The starting design is a 91-residue minibinder that lays its first and third helices against a largely helical surface of its target, the terminase small subunit. All structures and outcomes described here are computed predictions, and none has been measured experimentally.

Target sequence: MAKAKRPVGRPTTYSQETADKICELIARGMSLRAICSSADMPAGGTVHRWLAEHQDFQEQYARAREEQADGFADEIIDIADSVAPETGEVAKAKLQIDARKWKASKLAPKKYGEKLELDADMRVKVETRSLEDIFK

Starting binder sequence: SEIAVIYRFLSVMMAVSDNWESYSEEKQERLAEVVREKFGERGIEIPKEDAGYFIDDDLPDFILTLLDEPTEEDVETMREMADRVEAIINQ

Here is the predicted structure of the unmutated complex.
Amino acid sequence: MAKAKRPVGRPTTYSQETADKICELIARGMSLRAICSSADMPAGGTVHRWLAEHQDFQEQYARAREEQADGFADEIIDIADSVAPETGEVAKAKLQIDARKWKASKLAPKKYGEKLELDADMRVKVETRSLEDIFK
Amino acid sequence: SEIAVIYRFLSVMMAVSDNWESYSEEKQERLAEVVREKFGERGIEIPKEDAGYFIDDDLPDFILTLLDEPTEEDVETMREMADRVEAIINQ
């Protein structure tokens, strides 16, 4: 069977130039899925293969992910500083903050994971009951 | 309430992400297919072979996208995903 046709320009061979661009976009806050949706970028599986095969890229990518996680930490502060004092707005802000804390812990576990892991066990139990209590 | 649906969704998806490596390959494939189906309904195509990477690495991004000014349709998507995912992880 002939191989399936590929779009022209989707890379499969490692290029440091492309790796640098991926890391730049990650650091600026793009998701890997969004980066890989571009026809001139490698598929997600290709990026993960490059991460496994190229130690320098793996380290560069980890630094880019930490930078992205730092951005979410900054957003948490902005949300907390700007929330209206109404009960519904506070609950909504808490939800958005909790999701961002979780994402930061997944992106940069060395920097954010230890603190969030302790809270995650407590949060799962508290969130289920506290949300119901808050809105009753 | 709408917020309770969203928090249940978040809790279920956090559990999937946190326990991903412990699930059998069969369970992972079933979970990935649910996620791909619901992303696809929102116009977001996820290649089958990438689904595990995107669930493990990018699921928080998807959740945050749904949480940003969710519509009634988004809340229903969250409810449906949480129901289907919870059924799979409890088998």

Along binder helix 1, I6, Y7, L10 and M14 cover target residues L95, A99 and W102. On helix 3, P60 and L64 continue this nonpolar surface, while the acidic D58 and D61 pair with the target's R65 and K103. This design is the current lead at the outset, and each variant is made from the lead of the moment.

The first variant changes L to Q at position 64, where the leucine rests against target F72, A99, R100 and K103. It is predicted to bind about as tightly as the current lead, which is retained. Glutamine gives up F72 and A99 but keeps the other two partners and hydrogen-bonds to K103, so a polar gain may offset the lost packing.

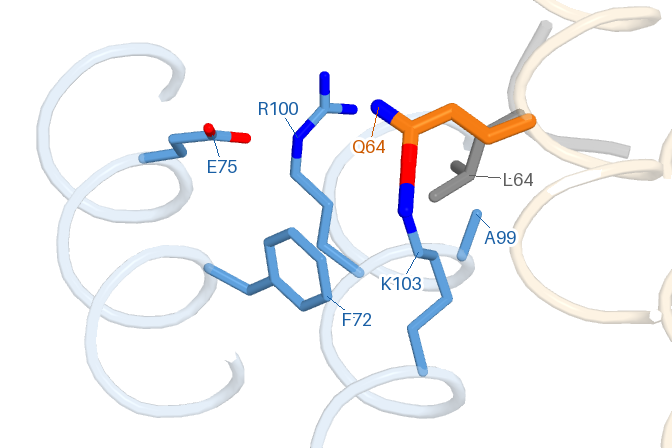
L to Q at position 64, with the old side chain gray, the new one orange and target residues, including F72, A99, R100 and K103, blue. In every panel, a dashed line is a polar contact in that particular model; a bond that most other predictions lack is treated as absent in the text.

The next combines Y to V at position 7, D to L at position 57 and D to F at position 61. Binder Y7 touches target L95 and hydrogen-bonds to D98, while the aspartates engage target H48 and K103, respectively. Predicted binding, given these substitutions, drops. The variant cannot be placed reliably on the target. Removing three polar interactions is a plausible cause, though their separate costs are unknown.

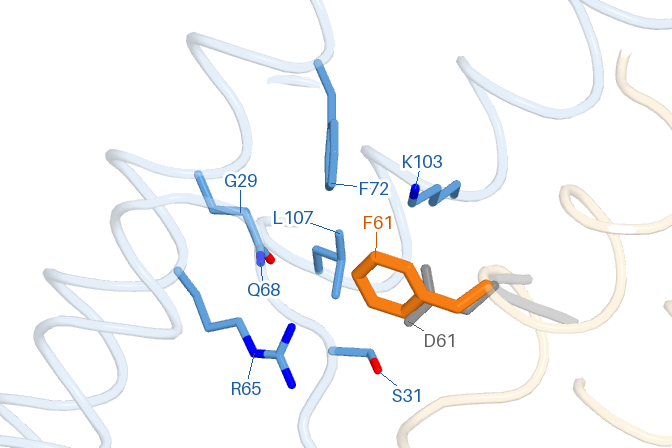
D to F at position 61, shown with target S31, R65, F72 and K103.

On helix 1, D to E at position 18 lengthens a side chain that forms a salt bridge with target K106. Against the current lead, modelled binding is stronger, and the substitution is carried forward. Glutamate only grazes K106, but the binder shifts and its Y7 gains packing against target K94, D98 and F135. The benefit may therefore come from the repositioning.

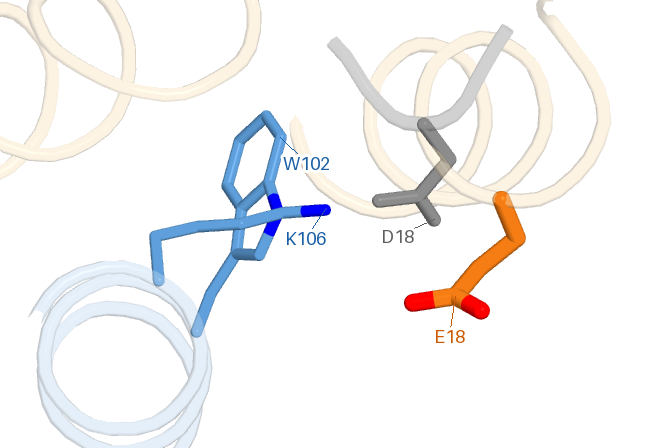
D to E at position 18, shown with target W102 and K106.

Another variant changes L to I at position 64, where the leucine now contacts target F72, A99 and R100. Computed binding is up, and this becomes the current lead. Isoleucine keeps all three partners and adds target K103. It branches closer to the backbone than leucine, a shape that may better fit the aromatic ring and the hydrocarbon stems of the basic residues.

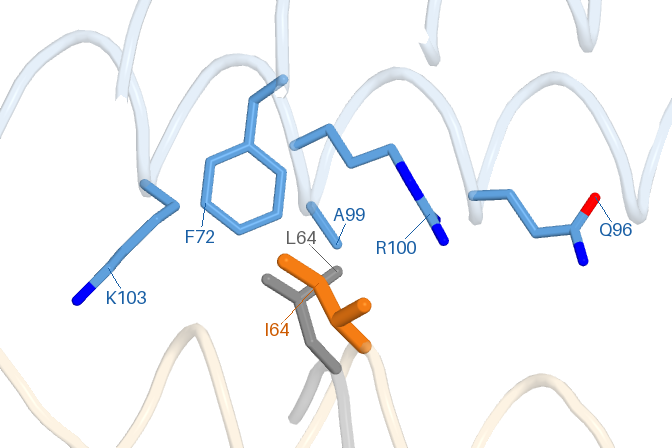
L to I at position 64, among target F72, A99, R100 and K103.

Next, I to Y at position 6 accompanies F to V at position 54 and D to T at position 58. Binder I6 touches target L95, and the other two lie against target R33, the aspartate forming a salt bridge. This variant is predicted to bind far less tightly than the current lead. In a shifted pose, tyrosine still meets L95, but valine has no lasting contact and threonine hardly reaches R33. A loosened hold on that arginine probably contributes.

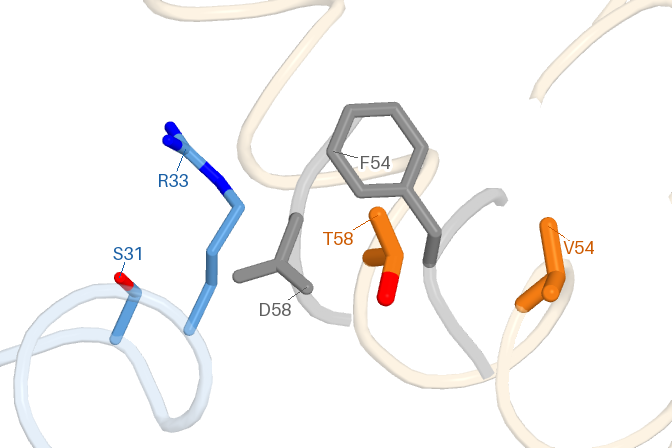
D to T at position 58 and F to V at position 54, with target S31 and R33.

Late in helix 3, L to Y at position 67 replaces a residue lying on target L95 and Q96. Expected binding falls steeply. Tyrosine retains only L95, the pose moves, and helix 1 loses packing against target K92, D98 and F135. The ring may be too bulky to fit without displacing the binder.

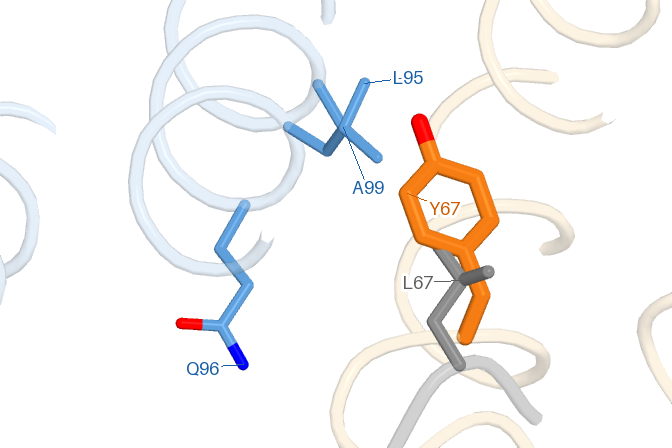
L to Y at position 67, with target L95, Q96 and A99.

The substitution of L to D at position 10 alters a helix 1 residue nestled against target D98, A99 and W102. Relative to the current lead, predicted binding is far weaker. No dependable pose emerges, but burying a carboxylate on a largely nonpolar patch, beside the target's own D98, would likely be costly.

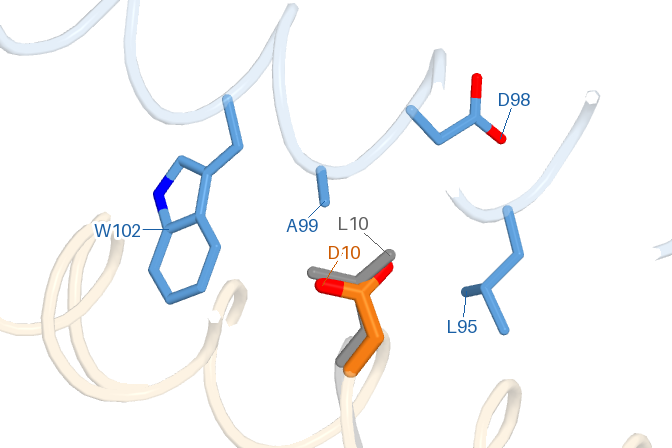
L to D at position 10, overlaid on the earlier design's pose, with target L95, D98, A99 and W102.

One turn along, M to V at position 14 shortens a side chain that leans on target W102. Modelled binding is flat, and methionine stays. Valine still reaches the tryptophan, suggesting that a smaller hydrophobic group suffices here.

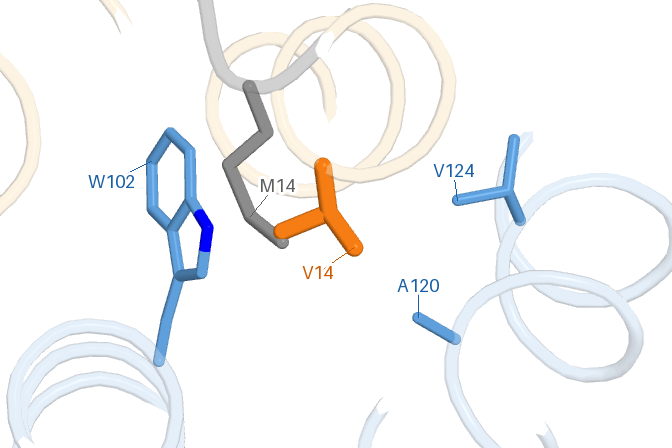
M to V at position 14, with target W102, A120 and V124.

A further variant joins Y to F at position 7, E to D at position 18 and E to P at position 25. The tyrosine contacts target L95, D98 and F135, hydrogen-bonding to D98, while neither glutamate has a stable target partner. The variant is predicted to bind much less tightly than the current lead. Phenylalanine keeps only L95, the aspartate hydrogen-bonds to target W102, and proline makes no steady contact. The missing hydroxyl, the reversal at position 18 and a proline within helix 2 could each contribute.

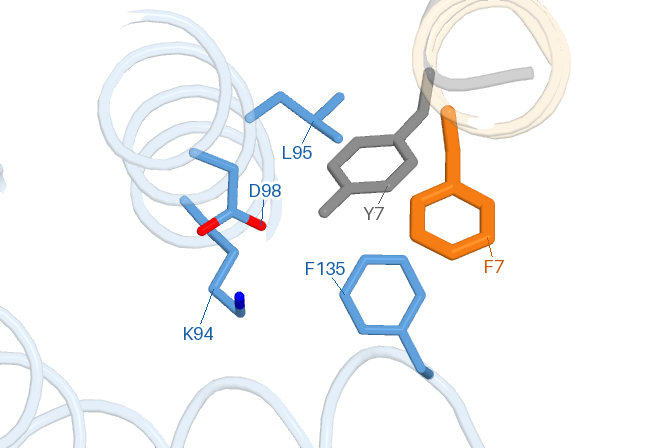
Y to F at position 7, with target K94, L95, D98 and F135.

The substitution of I to Y at position 6 then appears alone, again at the contact with target L95. Computed binding drops. Tyrosine preserves that contact, but binder I3, A4 and L10 lose target K92, F135 and W102, respectively. The larger ring seems to disturb the seating of helix 1, and may account for part of the larger loss in the earlier combination.

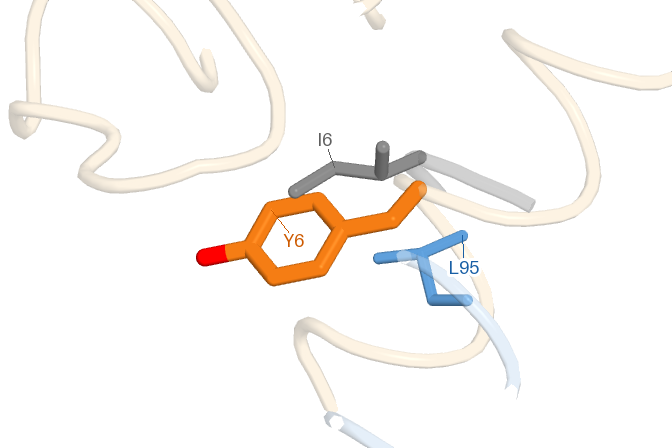
I to Y at position 6, beside target L95.

On helix 3, D to N at position 50 neutralizes a residue that only brushes target G45 and G44. Compared with the current lead, expected binding is weaker. Asparagine skims target G45 and H48, the pose shifts, and binder A4 leaves target F135. Such faint local contacts do not readily explain the result.

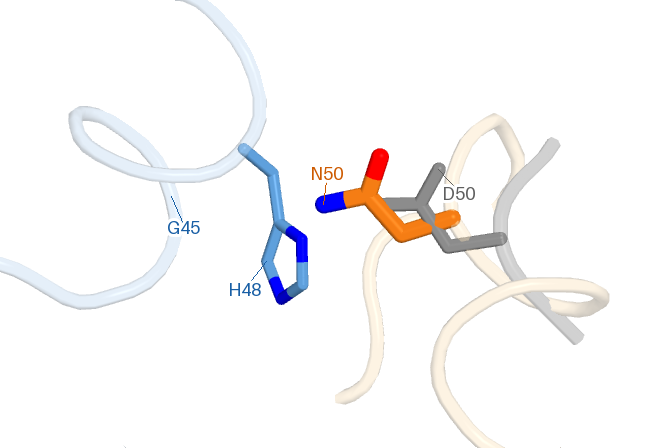
D to N at position 50, with the old binder overlaid on the new pose near target G45 and H48.

The next substitution is P to D at position 60, where proline sits against target W102 and K103. Predicted binding is sharply down. Aspartate keeps both contacts and forms salt bridges with target K103 and K106, yet the binder moves and its D56 loses a salt bridge to K106. The new pairs may not repay that loss and the cost of placing a charge against tryptophan.

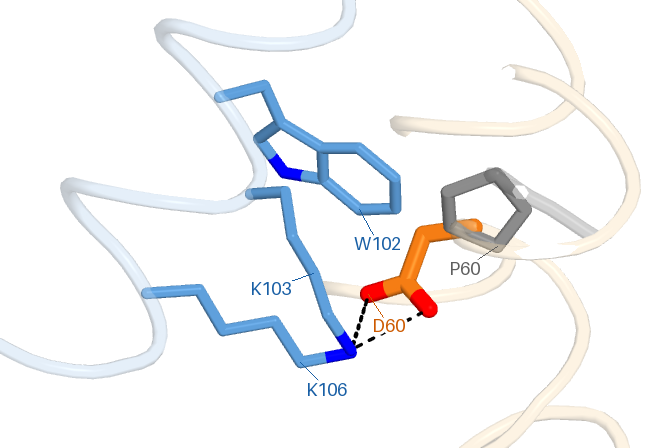
P to D at position 60, with target W102, K103 and K106.

Another variant carries Y to T at position 53, D to S at position 61 and E to N at position 69. The tyrosine rests on target H48, the aspartate pairs with target K103, and the glutamate lies in a loop without a steady partner. This variant is predicted to bind more tightly than the current lead, and all three substitutions are kept. Threonine scarcely meets H48, serine hydrogen-bonds to K103, and asparagine remains unengaged. Binder Y7 gains a hydrogen bond to target K94, and binder L10 adds target L95. Closer seating of helix 1 may explain the gain, which cannot be assigned to any one substitution.

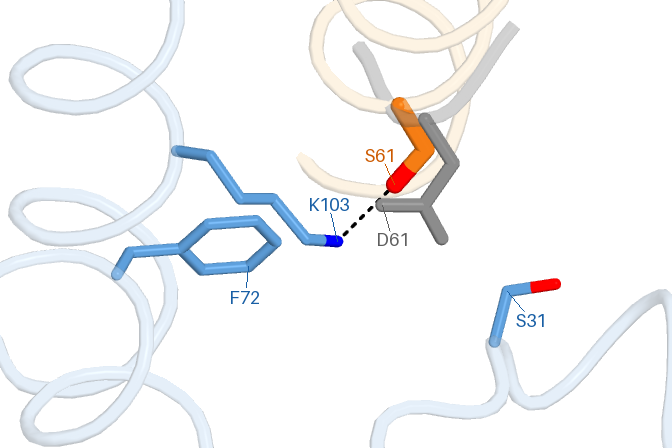
D to S at position 61, with target S31, F72 and K103.

With L to F at position 10, an aromatic ring replaces the leucine now touching target L95, D98, A99 and W102. Modelled binding falls greatly. All four contacts persist, but binder M13 and L59 both lose target W102. Together with the aspartate variant, this suggests that the site selects for size and shape as well as hydrophobicity.

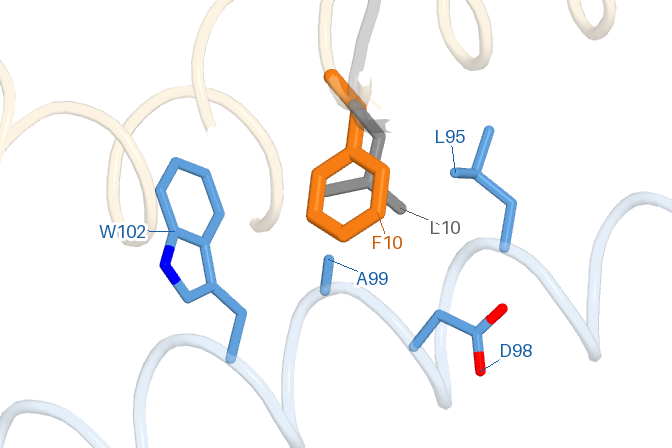
L to F at position 10, among target L95, D98, A99 and W102.

Next door, S to Q at position 11 extends a residue in marginal contact with target R123 and E127. Predicted binding is equivalent to that of the current lead, which is unchanged. Glutamine finds no consistent partner, so this position probably contributes little.

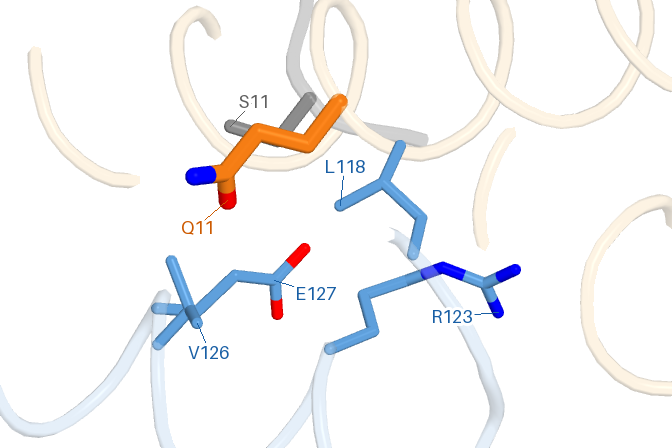
S to Q at position 11, with target L118, R123, V126 and E127.

A combination follows of S to D at position 11, A to M at position 15 and I to T at position 64. The serine grazes target R123 and E127, the alanine touches target V124, and the isoleucine contacts target F72, A99, R100 and K103. Computed binding is far down. Neither new helix 1 residue holds a contact, and threonine keeps only R100. Lost packing at position 64 may matter, but polar glutamine is tolerated there in the starting design, and the other substitutions may share the cost.

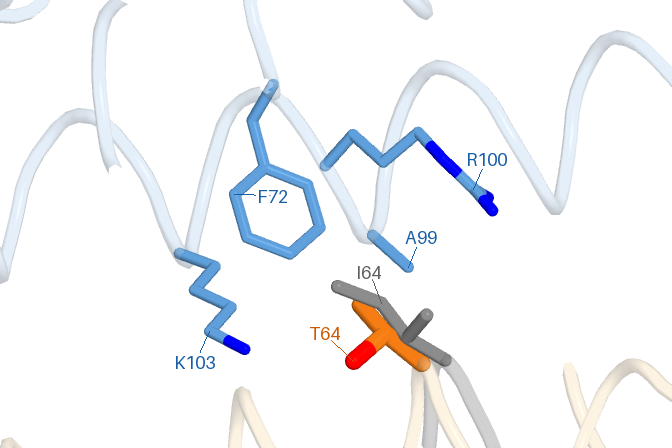
I to T at position 64, with target F72, A99, R100 and K103.

The substitution of D to I at position 56 replaces a helix 3 residue that lies against target K106 and forms a salt bridge with it. This variant is predicted to bind less tightly than the current lead. Only a backbone hydrogen bond links the new residue to K106, the pose shifts, and binder M13 and L59 leave target W102. The charge pair appears to help position the neighboring nonpolar contacts.

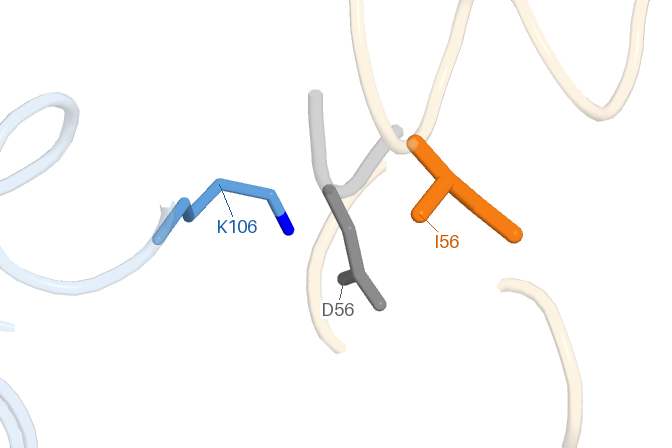
D to I at position 56, beside target K106.

The best design overall carries D to E at position 18, Y to T at position 53, D to S at position 61, L to I at position 64 and E to N at position 69. Its predicted binding is far stronger than that of the starting design, and its interface is modelled with confidence.

Final binder sequence: SEIAVIYRFLSVMMAVSENWESYSEEKQERLAEVVREKFGERGIEIPKEDAGTFIDDDLPSFIITLLDNPTEEDVETMREMADRVEAIINQ

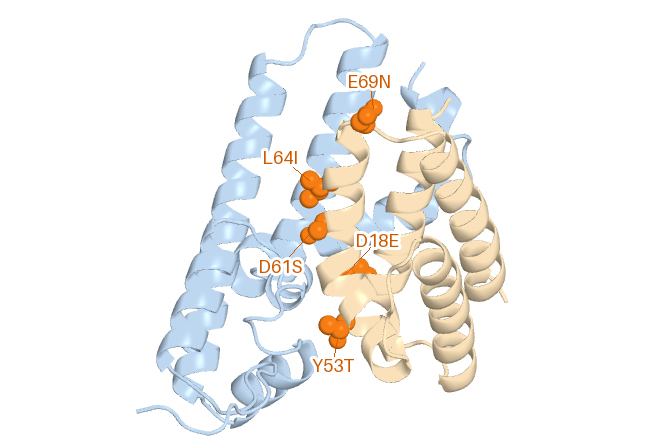
The whole final complex, with the target pale blue, the binder pale orange and side chains that differ from the start as orange spheres.

The predictions favor a binder that covers the target helix from L95 to K106 with closely fitted nonpolar side chains: isoleucine at positions 6 and 64, leucine at 10 and 67, proline at 60, and either methionine or valine at 14. Around this core they favor aspartate at 56, paired with target K106, and, for less evident reasons, glutamate at 18 and aspartate at 50. Combined substitutions give more tentative support to tyrosine at 7, hydrogen-bonded to target K94 and D98, to phenylalanine at 54 and aspartate at 58 against target R33, and to serine at 61 beside target K103. The predictions disfavor aromatic bulk at positions 6, 10 and 67, negative charge at 10 and 60, and loss of the acid at 56. Even a new salt bridge can accompany weaker predicted binding, so a substitution is best judged by how both helices sit afterward.